# Editing a minibinder against a bacterial CBS domain-containing protein

The target is a bacterial CBS domain-containing protein, possibly just one domain of it, and the binder is an 81-residue minibinder.

Target sequence: MADPYRKESIMLTVSQLLTNKRTWNEGDFGSNRIERLHTISQACTTLDAARLMNEHRVGSLIVTDGFDDMCGIITERDILTRVIAEERSPIETPVSRVMTREVISCSSTTKLSAVRSMMKDKRIRHIPVIDDGSIVGIISIGDLNAANNADLSIEVKSMREYITQG

Starting binder: SDDLIALIKLMRQYYRRKRRARNGSADADALDDADDDLDLDDEDDELLFGDDDDDDAEDYRLLKAILRILRARRRRRRRAR

The predicted pose of the binder on its target:
Amino acid sequence: MADPYRKESIMLTVSQLLTNKRTWNEGDFGSNRIERLHTISQACTTLDAARLMNEHRVGSLIVTDGFDDMCGIITERDILTRVIAEERSPIETPVSRVMTREVISCSSTTKLSAVRSMMKDKRIRHIPVIDDGSIVGIISIGDLNAANNADLSIEVKSMREYITQG
Amino acid sequence: SDDLIALIKLMRQYYRRKRRARNGSADADALDDADDDLDLDDEDDELLFGDDDDDDAEDYRLLKAILRILRARRRRRRRAR
């Protein structure tokens, strides 16, 4: 019945990973849609984007247009490569100039292995999660690595218990 | 120029704070000092990032590589007198 080598808290799908992240986000003071999804207007400066990333400790922001619809994504790497490396003025360079417009996404039912493959094949490190036309979260490569490390930790614990009991 | 320097300092602080928080350091906020010197070879950075191959360490090393290139470009422009 119960397989002792089975991962009891294995995160196989995006939904399961977001649930773990939601526990952290719902612990934030004054939970609302903005605090769960970190967004920025495409008209804001790239300095504004960097400040928001630092304040919320996130590596990406959903970029919105004048109707609050997603029109792109901007990442910490975009700031490094498209602003700093190009010696652009961060107060005169709007997010719209350096953001990624063709945003690759997944759904909450997507398996984490598929998301990792998408990240590798497309050379991207952040993927928005879209369910029924609505953004419900963002997955980073760091999120996938943390989930994998959690699975490995369970595996090591199970092996250690087996050895010490024998 | 001054705004670009401010952005560079912000990004350096961002990576250091993120790494300290991930490591569970009790001094995660110890990076709040205003350091105007862009010291690329800070030994504290080596203790934080040294042997890690994760994305945060890679991005911080990318920032440092970019800064070295930019400093070399500024030296060449100044030598043009």

The site spans the target helices carrying L47 to N54 and E76 to I84, along with loop residues such as V58, E87, P90 and R125. The binder faces it with helices 1 and 3. Each mutant is built on and compared with the current lead, initially the starting binder. Every structure and binding outcome here is computed, not measured.

## R17L + L63N

The predicted outcome of R17L + L63N is a large loss of binding. In the lead, R17 hydrogen-bonds to target N54 and L63 rests against target L80. The mutant has no reliable placement, possibly because it gives up both a hydrogen-bond donor and a nonpolar contact.

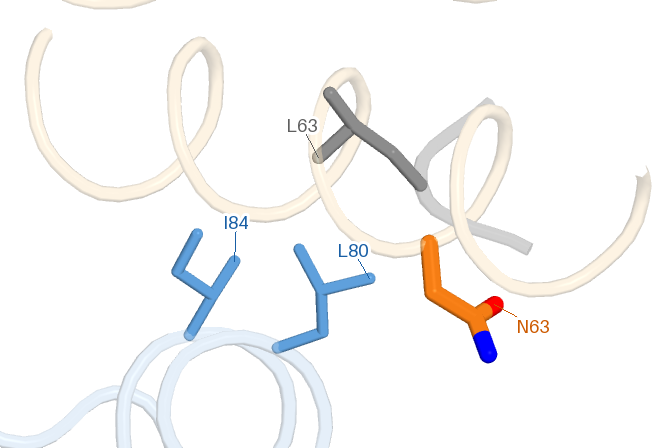
L63N is overlaid on the earlier pose near target L80 and I84, with the old side chain gray, the new one orange and target residues blue. The close-ups each come from a single predicted structure, whose polar contacts are dashed; the text counts only contacts that most of the models share.

## L7Q + Y15D

The modelled effect of L7Q + Y15D on binding is strongly negative. L7 sits among target L47, I79, V83, I84 and P90, and Y15 lies against target E76 and L80. No dependable pose emerges. Glutamine probably suits that greasy pocket poorly, and aspartate may repel E76.

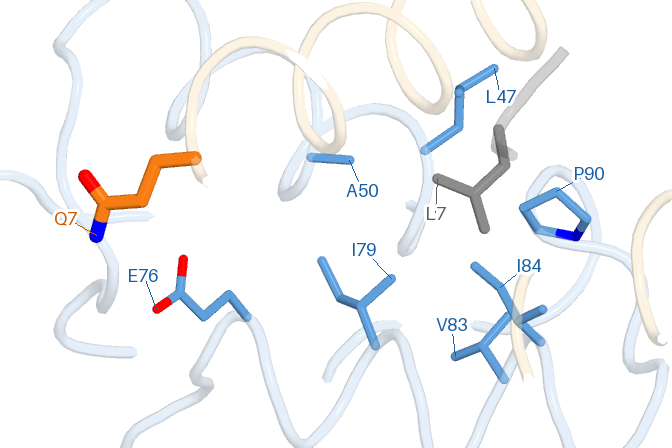
L7Q is overlaid on the earlier pose among target L47, I79, V83, I84 and P90.

## L7A + R17N

If L7A + R17N is tested, it is expected to come out behind the current lead. Alanine keeps only target P90 of the leucine's partners, and N17 merely grazes target N54, losing the hydrogen bond. An underfilled pocket is a plausible cause, though the edits are not separated.

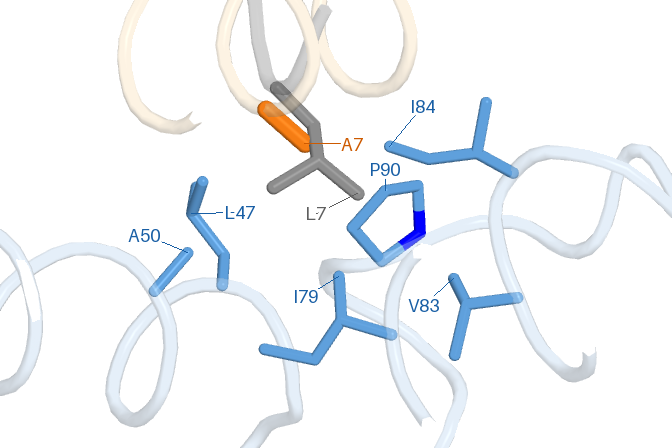
L7A is shown with target L47, I79, V83, I84 and P90.

## M11R + E58Q

For M11R + E58Q, the binding prediction is a large loss relative to the current lead. M11 nestles against target E76, I79 and L80, while E58 only brushes target R77 and R125. The mutant's position is uncertain. Despite nearby E76, arginine may be too polar for this partly hydrophobic spot.

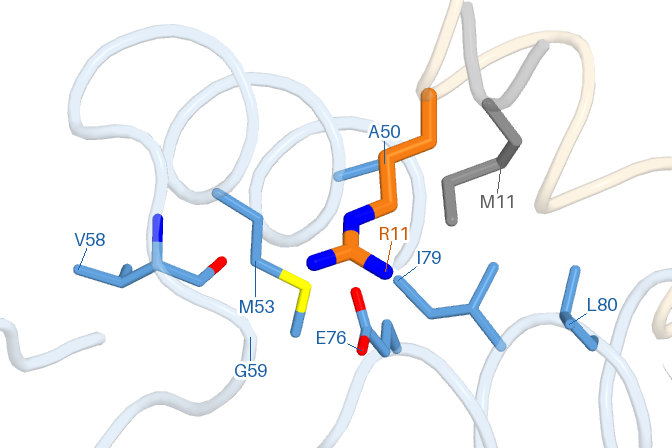
M11R is overlaid on the earlier pose near target E76, I79 and L80.

## Y15N + R17T + I66Y

The computed outcome of Y15N + R17T + I66Y is a steep loss of binding, with no trustworthy pose. The edits remove the ring beside target L80, shorten the donor to target N54, and add bulk where I66 meets target L80, I84 and A85. Any of these could contribute.

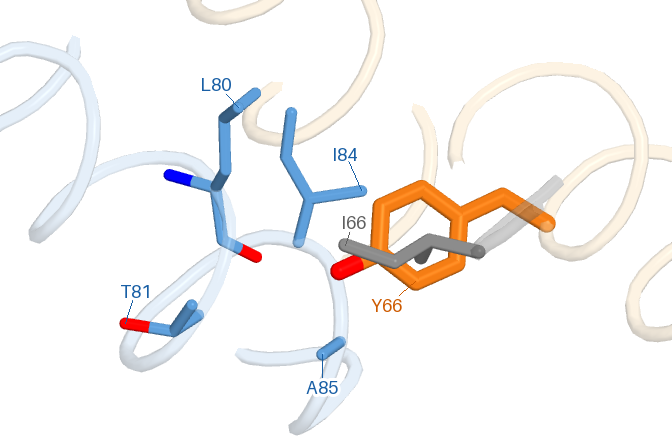
I66Y is overlaid on the earlier pose beside target L80, T81, I84 and A85.

## D59T + L63E

The predicted effect of D59T + L63E on binding is negative. D59 forms salt bridges with target R77 and R125, and L63 covers target L80, but neither replacement holds a lasting contact. Binder I66 also leaves target I84 and A85, suggesting that helix 3 loosens.

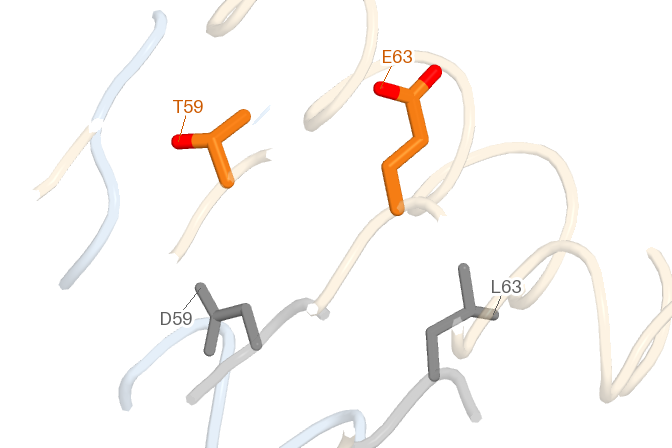
D59T + L63E is shown with the old binder laid onto the new pose and no target residue close enough to draw.

## D3F + Y14V + L70R

D3F + Y14V + L70R should, by prediction, come out far behind the current lead. D3 hydrogen-bonds to target S89, Y14 to target E76 and the V58 backbone, and L70 touches target I84 and E87. The mutant finds no convincing pose, perhaps because phenylalanine and valine side chains cannot make those bonds.

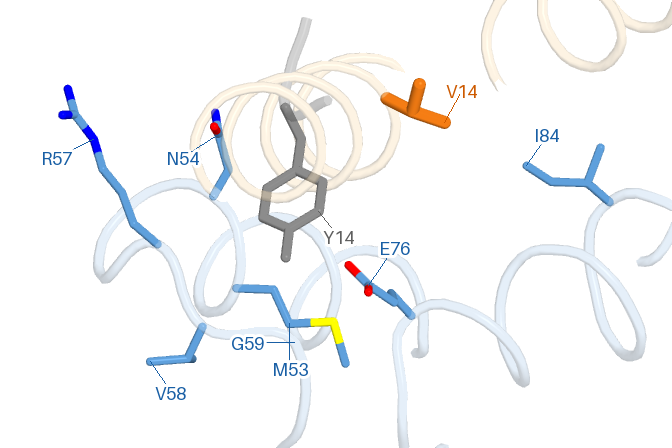
Y14V is overlaid on the earlier pose near target M53, N54, V58 and E76.

## L10F + Y14Q

Modelled binding for L10F + Y14Q shows a large loss against the current lead. F10 keeps target R51 and N54 but loses A50. Q14 still hydrogen-bonds to target E76, yet no longer reaches target M53 or V58. That bond alone seems no substitute for the tyrosine's broad contact.

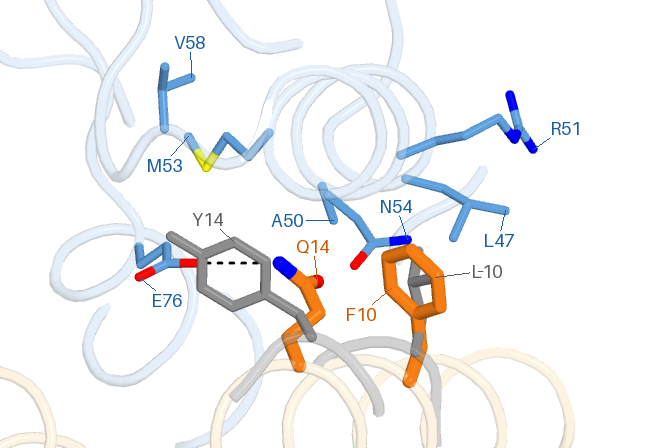
Y14Q and L10F are shown with target A50, R51, M53, N54, V58 and E76.

## Y15H + R77V

The expected outcome of Y15H + R77V is a large loss of binding, and the pose is unreliable. Histidine offers a smaller, more polar ring to target E76 and L80, while valine cannot keep binder R77's salt bridge with target E87. Either change may matter.

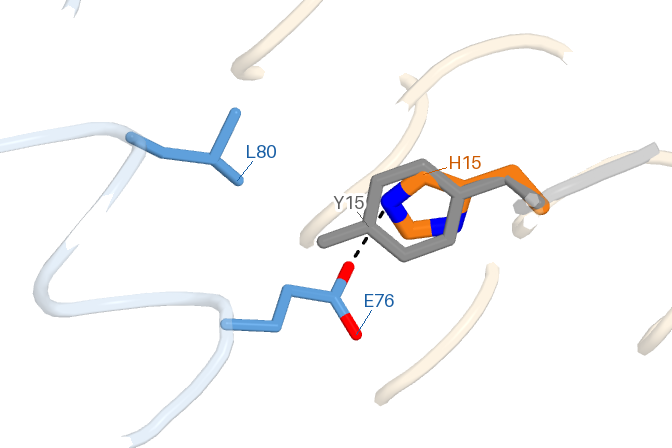
Y15H is shown beside target E76 and L80.

## L4Y + L10W

The computed effect of L4Y + L10W on binding is negative. Y4 retains target I84, E87 and P90 and adds a hydrogen bond to the I84 backbone. However, W10 loses target A50 and R51, and binder L7 loses target L47. The larger rings may push helix 1 out of place.

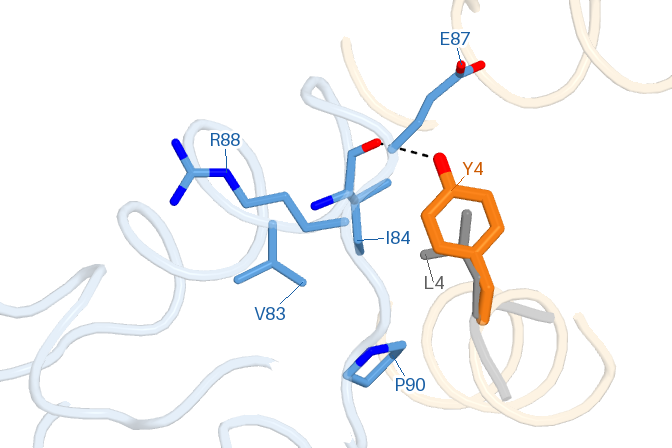
L4Y is shown with target V83, I84, E87, R88 and P90.

## Y15F + L63H + R77Y

If tested, Y15F + L63H + R77Y is predicted to fall far behind the current lead. It removes the hydroxyl near target E76, puts a polar ring at target L80 and drops the charge that pairs with target E87. Without a credible pose, the cause stays open.

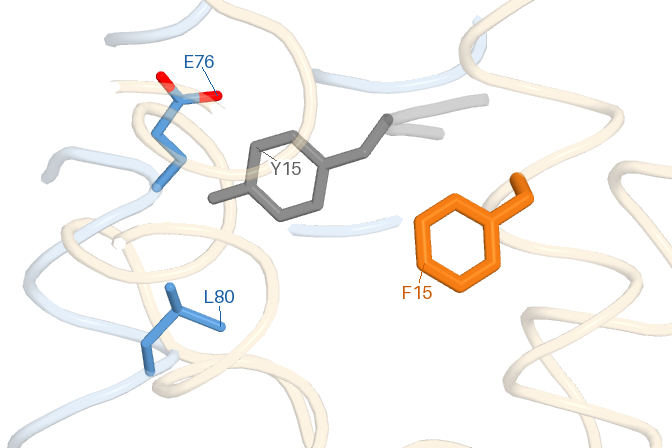
Y15F is overlaid on the earlier pose beside target E76 and L80.

## L10R + D59E

For L10R + D59E, computed binding drops far below the current lead's, with no settled pose. Arginine would bring positive charge next to target R51. Glutamate keeps the charge that pairs with target R77 and R125, but its extra length may spoil the geometry.

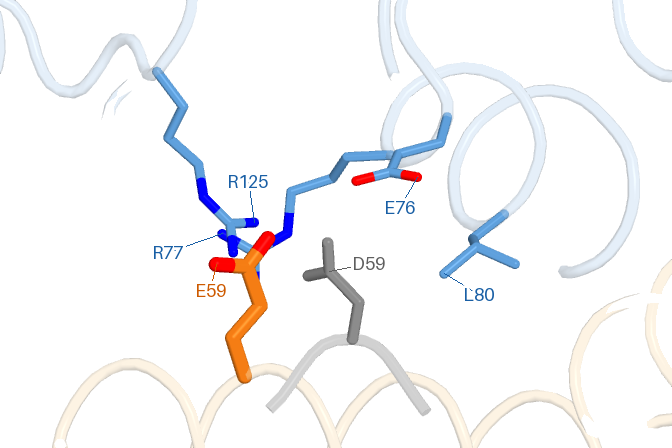
D59E is overlaid on the earlier pose near target E76, R77, L80 and R125.

## L10I + A26P + L62Q

The predicted outcome of L10I + A26P + L62Q is a gain in binding, and this mutant becomes the current lead. I10 holds target A50 and R51 but not N54, Q62 keeps target L80 but not R77, and loop residue 26 stays clear of the target.

Elsewhere, binder M11 gains target I84 and binder R17 bonds to the target N54 backbone, while binder Y15 loses its contacts. The helices may seat better, or proline may stiffen the loop, but no single edit can be credited.

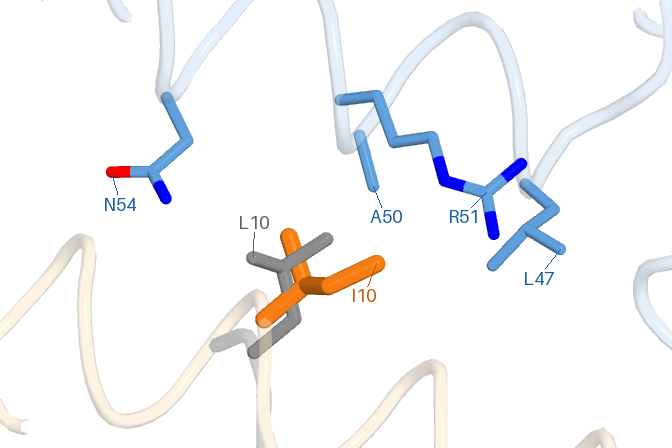
L10I is shown with target L47, A50, R51 and N54.

## R17N + A28P

The modelled effect of R17N + A28P on binding is negative. N17 keeps a hydrogen bond to target N54 but loses the one to its backbone. Position 28 makes no sustained contact either way, yet neighbouring D29 loses its salt bridge with target R57, so proline may reshape the loop.

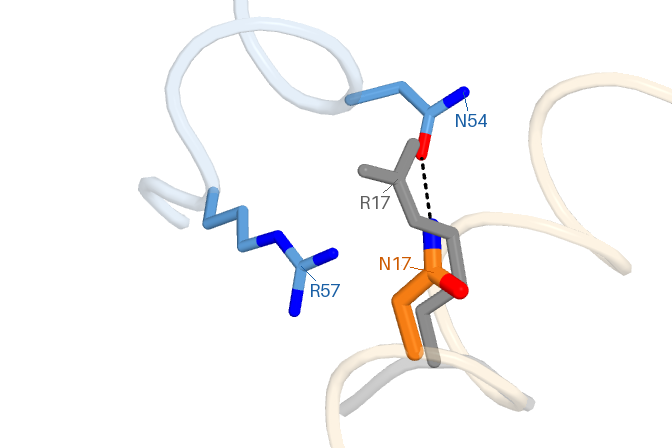
R17N is shown with target N54 and R57.

## I8A + R17N

I8A + R17N is expected to come out ahead of the current lead, and it takes over. Both new side chains retreat, leaving A8 just skimming target I84 and N17 just skimming target N54. Binder Y14 gains a backbone hydrogen bond to N54 and binder Y15 regains target E76, though the links to target S89 and R57 go.

Less bulk may let helix 1 settle, and asparagine removes a like charge near R57. Since R17N also appears in mutants predicted to lose, that relief is not enough to explain the gain.

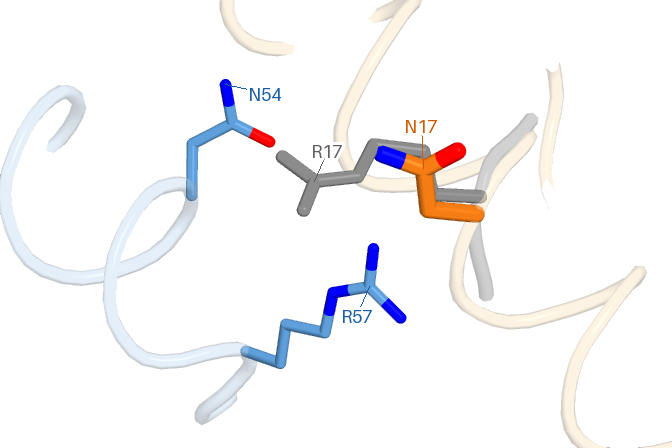
R17N is shown beside target N54 and R57.

## L63F + I66L

Predicted binding for L63F + I66L shows a loss relative to the current lead. F63 keeps target L80 but loses I84, while L66 adds target L80 to I84 and A85. Binder M11 also loses target A50 and I84. Both edits stay hydrophobic, so shape probably matters here.

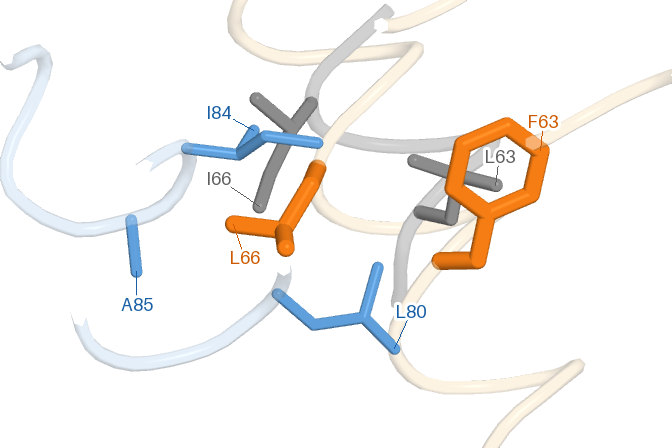
I66L and L63F are shown with target L80, I84 and A85.

## D3A + A6E + L7M

The computed outcome of D3A + A6E + L7M is no real change in binding, so the current lead stays. A3 keeps target P90 and I91, and E6 only glances off target L47 and R51. M7 fills the leucine's pocket and also reaches target T46 and A50, without evident benefit.

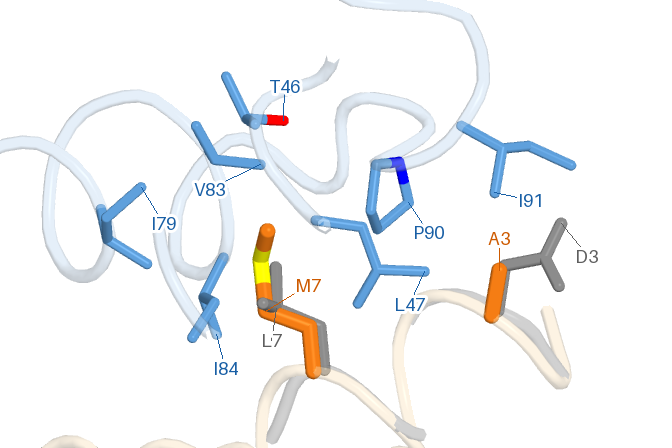
L7M and D3A are shown with target T46, L47, I79, V83, I84, P90 and I91.

## The final design

The best design carries I8A + L10I + R17N + A26P + L62Q. It is predicted to bind better than the starting binder, with a confidently modelled interface.

Final binder: SDDLIALAKIMRQYYRNKRRARNGSPDADALDDADDDLDLDDEDDELLFGDDDDDDAEDYRQLKAILRILRARRRRRRRAR

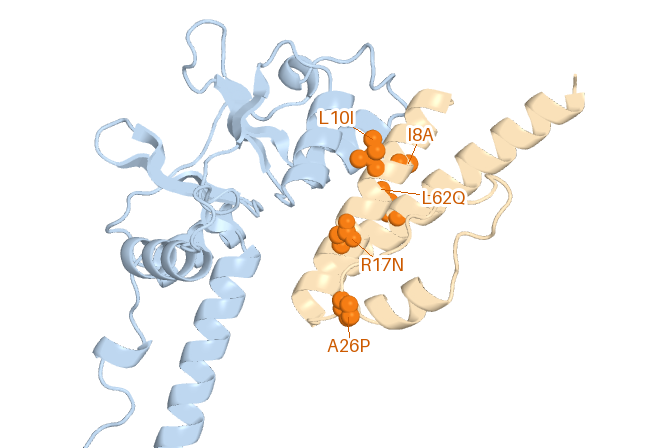
The final complex has the target in pale blue, the binder in pale orange and the side chains that differ from the start as orange spheres.

## What this target wants

Every mutant combines edits, so these preferences are inferred. On helix 1, the predictions favor nonpolar side chains: leucine at 4, leucine or methionine at 7 in the pocket around target I79, V83 and I84, isoleucine at 10 against target A50 and R51, and methionine at 11. They also favor keeping Y14 across target N54, V58 and E76, and Y15 beside it. Positions 8 and 17 can shrink together.

On helix 3, the predictions favor L63 and I66 over target L80, I84 and A85, while position 62 accepts glutamine. Complementary charges edge the interface, with binder D55 and D59 facing target R125, D59 also facing target R77, binder K18 meeting target E76, and a binder arginine meeting target E87.

The changes to avoid are those that accompany predicted losses: small or polar residues at 7, arginine at 10 or 11, aromatic rings at 10, 63 or 66, polar residues at 63, and replacement of binder Y14, Y15, D59 or R77.